Target, a LysR family transcriptional regulator from Pseudomonadota (possibly one domain of it): MEIDEDMTLKKIQTVLAFMRCGNLSKTAAEMQLSNVSVHKALHSLESALRCPLFKNEGRNLIPLKSAYVFEERAQKIVQDIFITVNKTREA
Starting design, a nanobody numbered sequentially along its chain: QVQLVESGGGSVQAGGSLRLSCAASGKTSNIFLLGWFRQAPGKEREGVAALNRVLGTTYYADSVKGRFTVSLDNAKNTVYLQMNSLKPEDTALYYCAASTNFGGYGGSVSDYDYWGQGTQVTVSA
Every structure and every verdict on binding below is computed by a model; none of it has been measured.

## Round 1: G104→Q

The replacement is G104→Q, in the binder's CDR3. It ranks level with the parent, which stays as it is. In the parent, the backbone of G104 hydrogen-bonds to the target's R20. With glutamine there, that bond is gone and the residue only grazes R20. Losing it costs nothing in the prediction, so this one bond probably carries little weight, and the polar side chain finds no new partner to make it worth having.

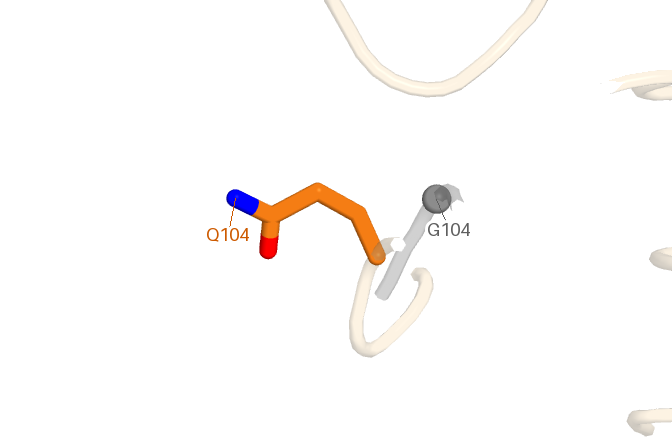
Close-up of G104→Q, old side chain in gray and new one in orange; no target residue, blue in such views, is close enough to be drawn. These views use one predicted model apiece and draw its polar contacts as dashes; the text goes by what most predictions agree on, which may be fewer bonds.

## Round 2: S29→D, F32→W, T58→M

Three replacements arrive together: S29→D and F32→W in CDR1, and T58→M in CDR2. The triple ranks far lower, and the parent is kept. Before the change, the backbone of S29 hydrogen-bonds to the target's N86, F32 lies against Q79, F82 and I83, and T58 pairs backbone to backbone with E30. Afterwards the model cannot place the binder with confidence, so there are no new contacts to read. The aspartate may be unwelcome near the target's acidic E90, but nothing here separates the three.

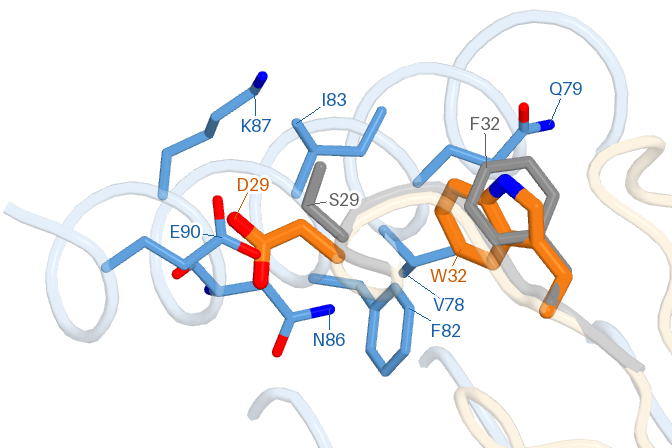
S29→D and F32→W laid onto the parent's pose, with the target's V78, Q79, F82, I83, N86, K87 and E90.

## Round 3: T58→R

Here T58 in CDR2 is replaced alone, by arginine. T58→R ranks higher than the parent and is carried forward. The backbone pairing with the target's E30 survives, and the residue gains a hydrogen bond to Q32. Threonine is too short to do much beyond its backbone contact; a long, polar, positively charged side chain probably suits a spot that offers both a polar glutamine and an acidic glutamate.

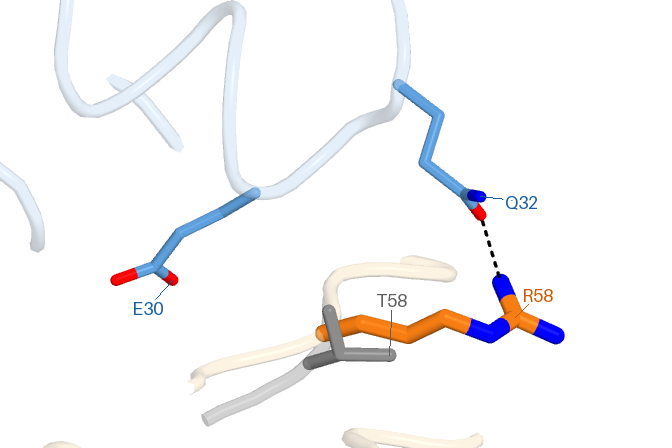
Close-up of T58→R with the target's E30 and Q32.

## Round 4: I31→M

I31, in CDR1, becomes methionine. The swap makes no difference to the ranking, so the parent, now carrying R58, stands. Isoleucine touches the target's F82 only lightly, and so does methionine. Elsewhere, the binder's F102 picks up a contact with V78, without any visible benefit. One greasy side chain has replaced another at the margin of the interface, which is probably why so little happens.

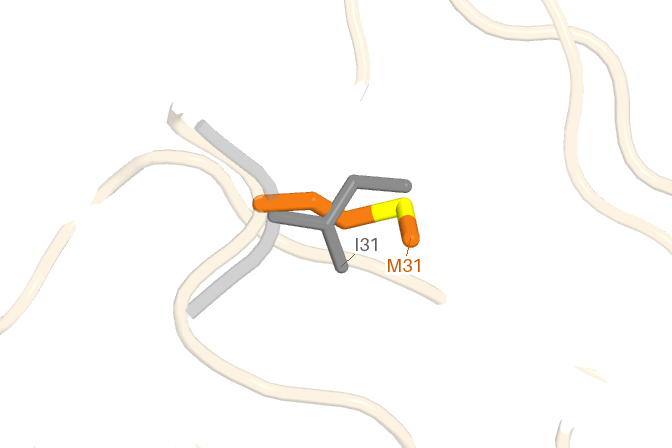
Close-up of I31→M; no target residue is close enough to be drawn.

## Round 5: V54→I

The replacement is V54→I, in CDR2. The ranking is unchanged, and valine stays. V54 rests on the target's V78 and F82 while its backbone hydrogen-bonds to Q13. Isoleucine keeps all of that and adds a contact with Q79. The extra carbon brings more touching surface but no predicted gain, perhaps because valine already covers most of the greasy surface on offer.

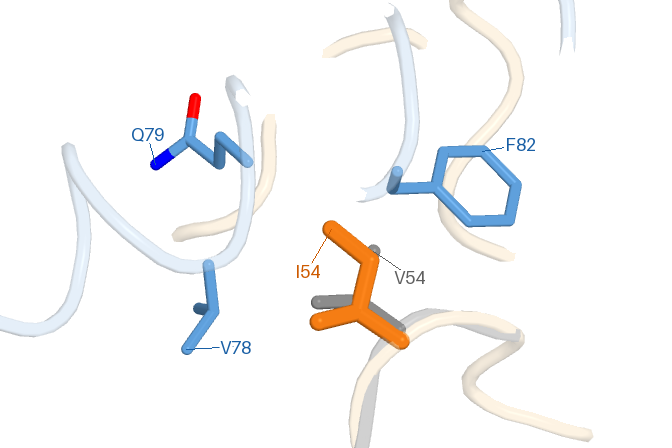
Close-up of V54→I with the target's V78, Q79 and F82.

## Round 6: G56→L

G56, also in CDR2, is replaced by leucine. This too comes out even with the parent, which is retained. The glycine only brushes the target's E30 and M31; the leucine brushes those two and Q13. A greasy side chain has little to gain among mostly polar neighbors, which may be why the added bulk earns nothing.

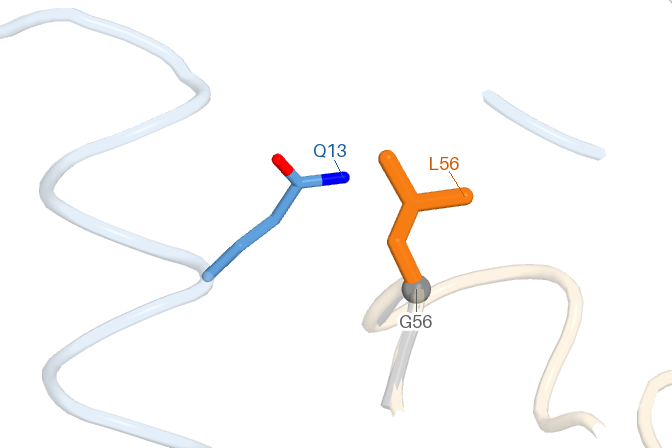
Close-up of G56→L with the target's Q13.

## Round 7: R53→W

In CDR2, R53 gives way to tryptophan. The predicted loss is large, and R53 stays. The arginine lies along the target's F82, whereas the tryptophan hardly meets it, even though both are aromatic. F102 gains a contact with V78, which does not make up for it. The bulky, rigid ring probably does not fit where the flexible arginine did, though one weakened contact does not fully explain so steep a fall.

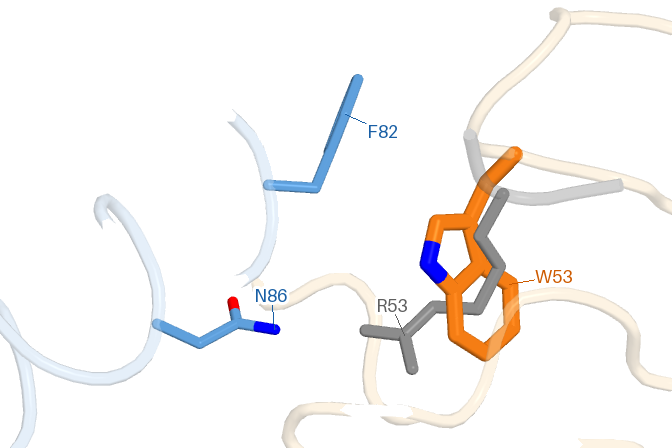
Close-up of R53→W with the target's F82 and N86.

## Round 8: S29→L

S29 in CDR1 is changed by itself this time, to leucine. S29→L ranks lower than the parent, so serine remains. The backbone hydrogen bond to the target's N86 is still there, but the serine's hydrogen bond to E90 is lost, and the leucine lies against N86, K87 and E90 instead. More contact goes with a worse prediction, plausibly because a greasy side chain is set among polar and charged ones.

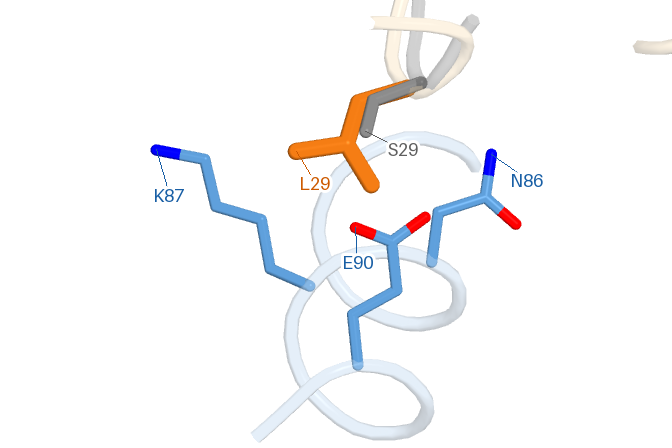
Close-up of S29→L with the target's N86, K87 and E90.

## Round 9: L55→V, F102→W, Y105→Q

This round combines L55→V in CDR2 with F102→W and Y105→Q in CDR3. Together they rank far lower, and none is kept. In the parent, L55 sits on the target's Q13 and L16, F102 covers Q75 and Q79 while its backbone hydrogen-bonds to R20, and Y105 rests against R20. The changed binder has no reliably modelled position, so the contacts cannot show what failed. Three interface residues changed at once, and the blame cannot be divided among them.

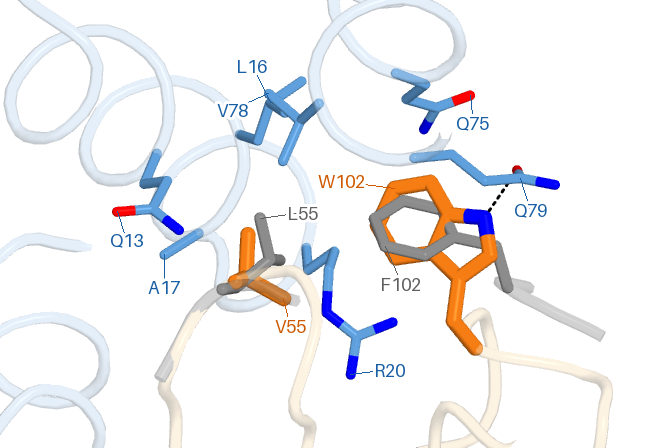
Close-up of L55→V and F102→W with the target's Q13, L16, A17, R20, Q75, V78 and Q79.

## Round 10: N30→H

N30, in CDR1, becomes histidine. The replacement ranks higher and joins R58 in the parent. Asparagine already leans on the target's I83, and histidine does the same; the only listed change is that F102, over in CDR3, now also touches R20. The larger, partly aromatic ring may cover I83 better than asparagine does, but the contacts hardly account for the gain.

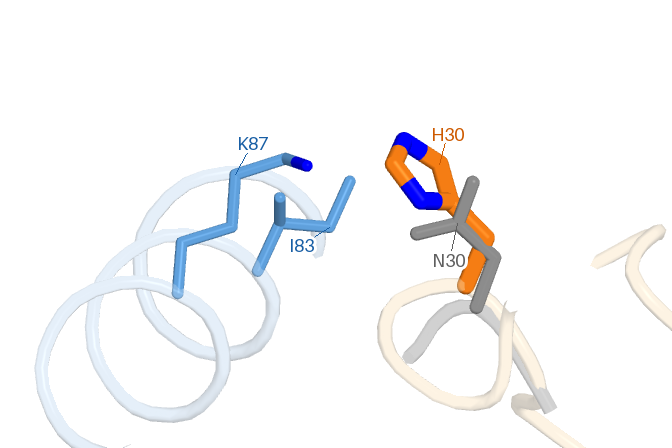
Close-up of N30→H with the target's I83 and K87.

## Round 11: T57→Y

The replacement is T57→Y, in CDR2. It ranks far lower, and threonine is retained. T57 makes one modest contact, with the target's E30. Tyrosine reaches R20 and M31 as well, yet the backbone hydrogen bond from F102 to R20 disappears. On paper this position gains contacts, so the likeliest problem is size: the big ring may take up room that the neighboring CDR3 needs.

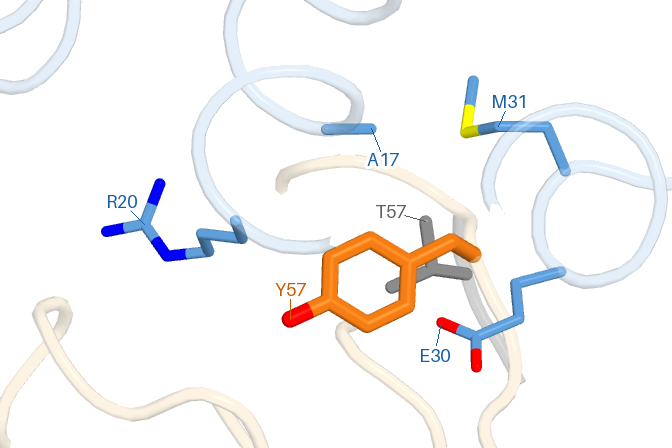
Close-up of T57→Y with the target's A17, R20, E30 and M31.

## Round 12: G106→K

In CDR3, G106 is replaced by lysine. The result is a tie, and the parent keeps its glycine. G106 has no steady contact with the target, while the lysine forms a salt bridge with E30. Against that, L55 and F102 no longer touch R20, and Y105 loses its hydrogen bond to K26. The new charge pair makes sense chemically, but these losses may cancel its benefit.

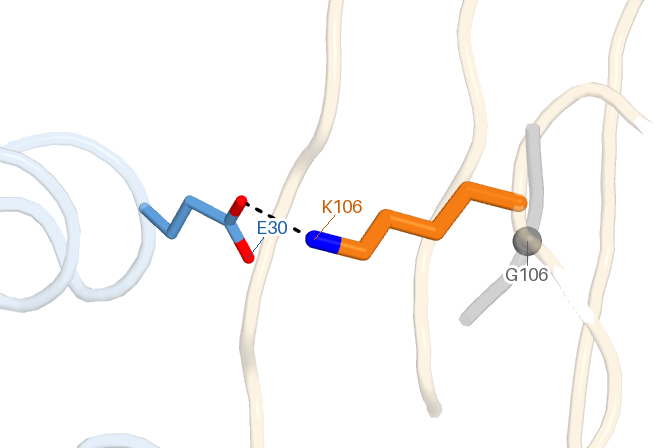
Close-up of G106→K with the target's E30.

## Round 13: R58→T, N101→R, F102→L

Three replacements come together: R58→T in CDR2, which undoes the earlier change, and N101→R and F102→L in CDR3. The set ranks lower than the parent and is dropped. T58 keeps the backbone pairing with the target's E30 but loses Q32. R101 finds no steady partner, just as N101 had none. L102 touches only Q75, where F102 had covered R20, Q75 and Q79 and hydrogen-bonded to R20 through its backbone. Y105 also loses its hydrogen bonds to K26 and E30. Both the shorter residue at 58 and the smaller one at 102 give up contacts, and their shares cannot be told apart.

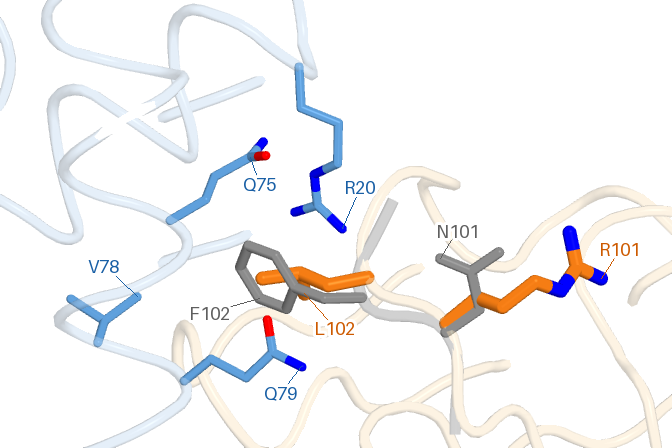
Close-up of F102→L and N101→R with the target's R20, Q75, V78 and Q79.

## Round 14: V54→A, Y105→E, G106→K

V54→A in CDR2 is joined by Y105→E and G106→K in CDR3. The trio ranks higher, and all three replacements enter the parent. A54 keeps its backbone hydrogen bond to the target's Q13 and its contact with F82 but gives up V78. E105 makes no steady contact, where Y105 had bonded to K26 and E30. K106 again forms its salt bridge with E30, though it also sits near the positively charged R20. Since G106→K alone made no difference, the gain must depend on one or both of its companions, or on the combination. The contacts, fewer overall, do not say which.

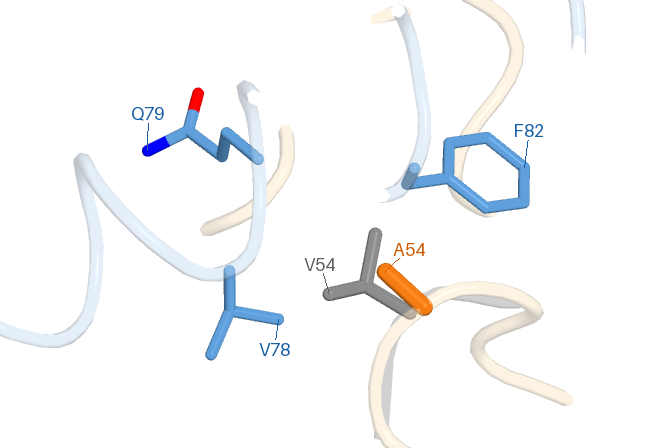
Close-up of V54→A with the target's V78, Q79 and F82.

## Round 15: L55→K

L55 in CDR2 is now changed alone, to lysine. The fall in ranking is large, and leucine stays. L55 rests on the target's Q13 and L16; with lysine, the model finds no dependable placement for the binder. A positive charge is a poor match for the greasy L16, and the target's R20, close by, would probably repel it.

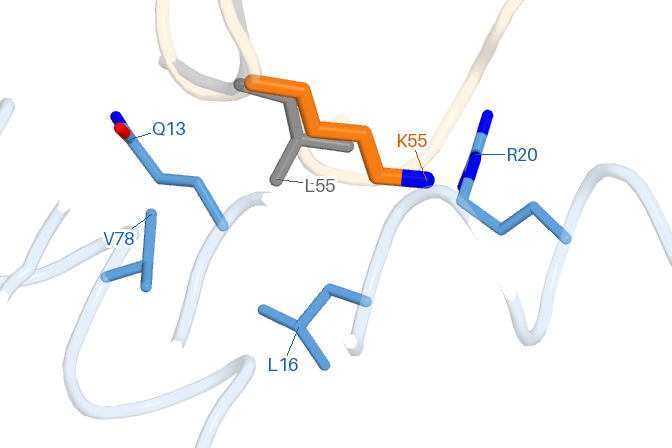
L55→K laid onto the parent's pose, with the target's Q13, L16, R20 and V78.

## Round 16: T57→F

T57 is replaced by phenylalanine. It ranks far lower, and the parent keeps its threonine. The phenylalanine trades the contact with the target's E30 for A17, R20 and M31. Meanwhile R58 loses its backbone pairing with E30, G104 its backbone hydrogen bond to R20, and S29 its contact with K87. As with tyrosine, the likely fault is bulk, since a large ring here comes with the loss of bonds around it.

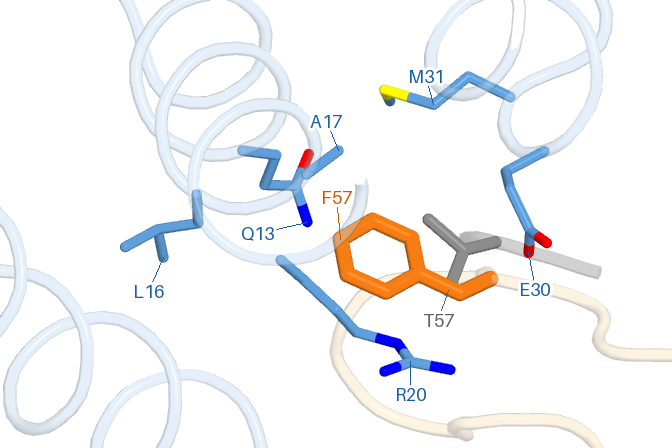
Close-up of T57→F with the target's Q13, L16, A17, R20, E30 and M31.

## Round 17: R58→G

R58 in CDR2 is cut back to glycine. R58→G shows a plain predicted loss, and arginine remains. The backbone pairing with the target's E30 holds, but everything the side chain did at Q32, both hydrogen bond and packing, is gone. This isolates the side chain's part: the backbone bond alone does not seem to be enough.

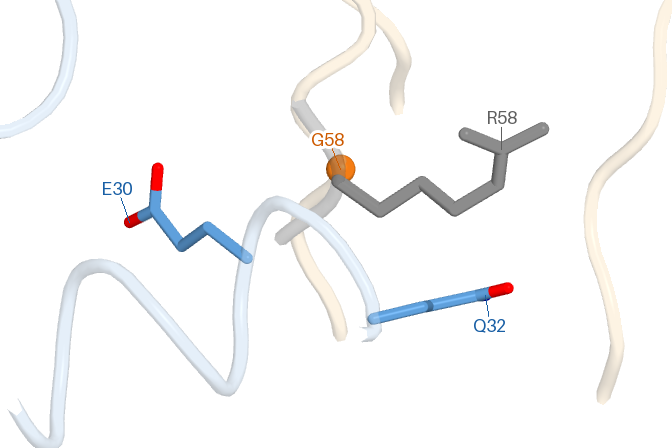
Close-up of R58→G with the target's E30 and Q32.

## Round 18: F32→L, G103→K, K106→N

F32→L in CDR1 is combined with G103→K and K106→N in CDR3. The combination ranks far lower, and the parent is unchanged. It gives up an aromatic ring that lies on the target's Q79, F82 and I83, puts a positive charge where the backbone of G103 bonds to the equally positive R20, and removes the lysine that pairs with E30. Any of these could hurt, but the binder no longer has a trustworthy modelled pose, and the three are not separated.

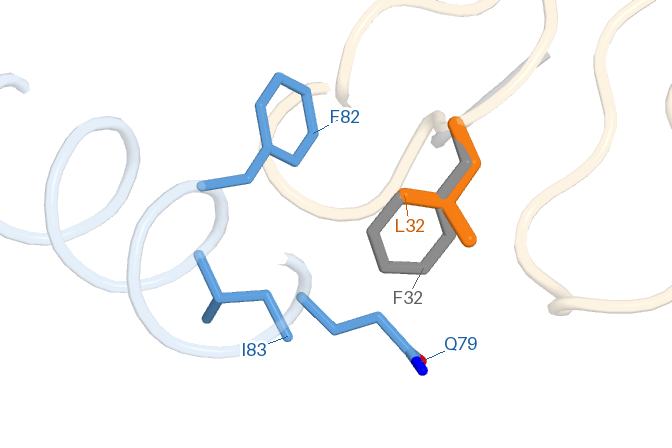
F32→L laid onto the parent's pose, with the target's Q79, F82 and I83.

## Round 19: S29→I

S29 in CDR1 becomes isoleucine. It ranks far lower, and serine is kept. The backbone hydrogen bond to the target's N86 persists, and the isoleucine touches both N86 and K87, where serine touched K87 alone. As with leucine, a greasy side chain among polar and charged neighbors is the probable trouble, though the contacts alone do not explain so large a drop.

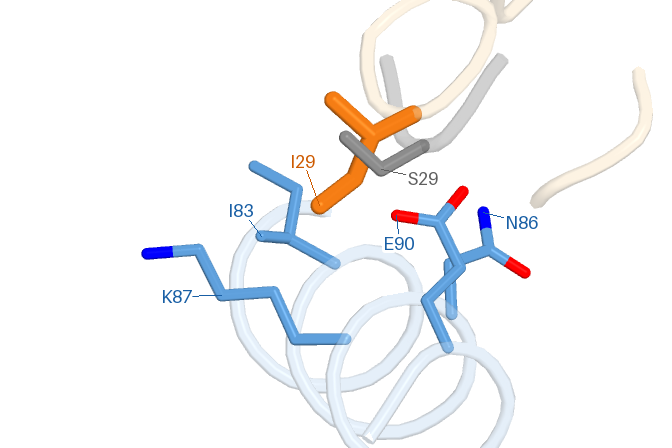
Close-up of S29→I with the target's I83, N86, K87 and E90.

## The final design

The best design is the parent left standing after the last round. It carries N30→H, V54→A, T58→R, Y105→E and G106→K, and is predicted to rank far above the start.

Final design: QVQLVESGGGSVQAGGSLRLSCAASGKTSHIFLLGWFRQAPGKEREGVAALNRALGTRYYADSVKGRFTVSLDNAKNTVYLQMNSLKPEDTALYYCAASTNFGGEKGSVSDYDYWGQGTQVTVSA

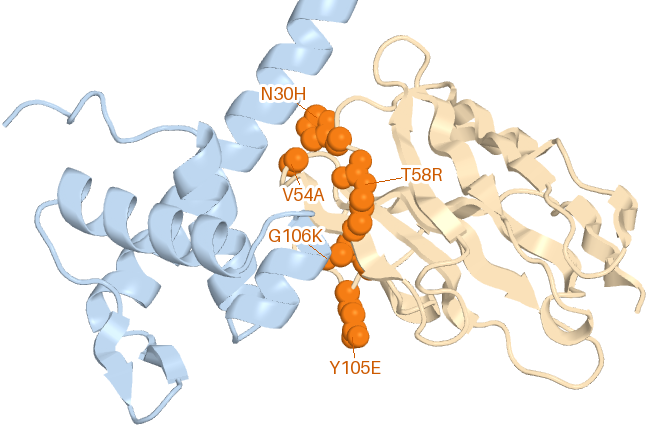
The whole final complex, target in pale blue and binder in pale orange, with the side chains that differ from the start as orange spheres.

## What this target wants from a binder

The predictions favor a greasy center with polar, well-matched edges. At the center, position 55 wants leucine against the target's L16, and a charge there is heavily penalized. F32 and F102 cover the ridge formed by Q75, Q79, F82 and I83. Every set that altered either one ranked lower, but neither was tested alone, so the case for keeping these aromatics is strong without being settled. R53 belongs along F82, and tryptophan is a poor substitute.

At the edges, position 58 favors arginine, which reaches Q32 while its backbone pairs with E30; glycine there gives a clear predicted loss. Position 29 should stay small and polar beside N86, K87 and E90, since leucine and isoleucine both do worse. Position 57 should stay small, because both large aromatics fail badly despite touching more of the target. Histidine is favored at position 30, against I83.

Other positions are more forgiving. Isoleucine at 54, methionine at 31, leucine at 56 and glutamine at 104 change nothing. Lysine at 106 pairs with the acidic E30 but helps only alongside alanine at 54 and glutamate at 105, whose own effects remain unknown.

The broader lesson is that more contact is not the same as a better prediction. What to avoid is bulk at 57, grease at 29 and charge at 55.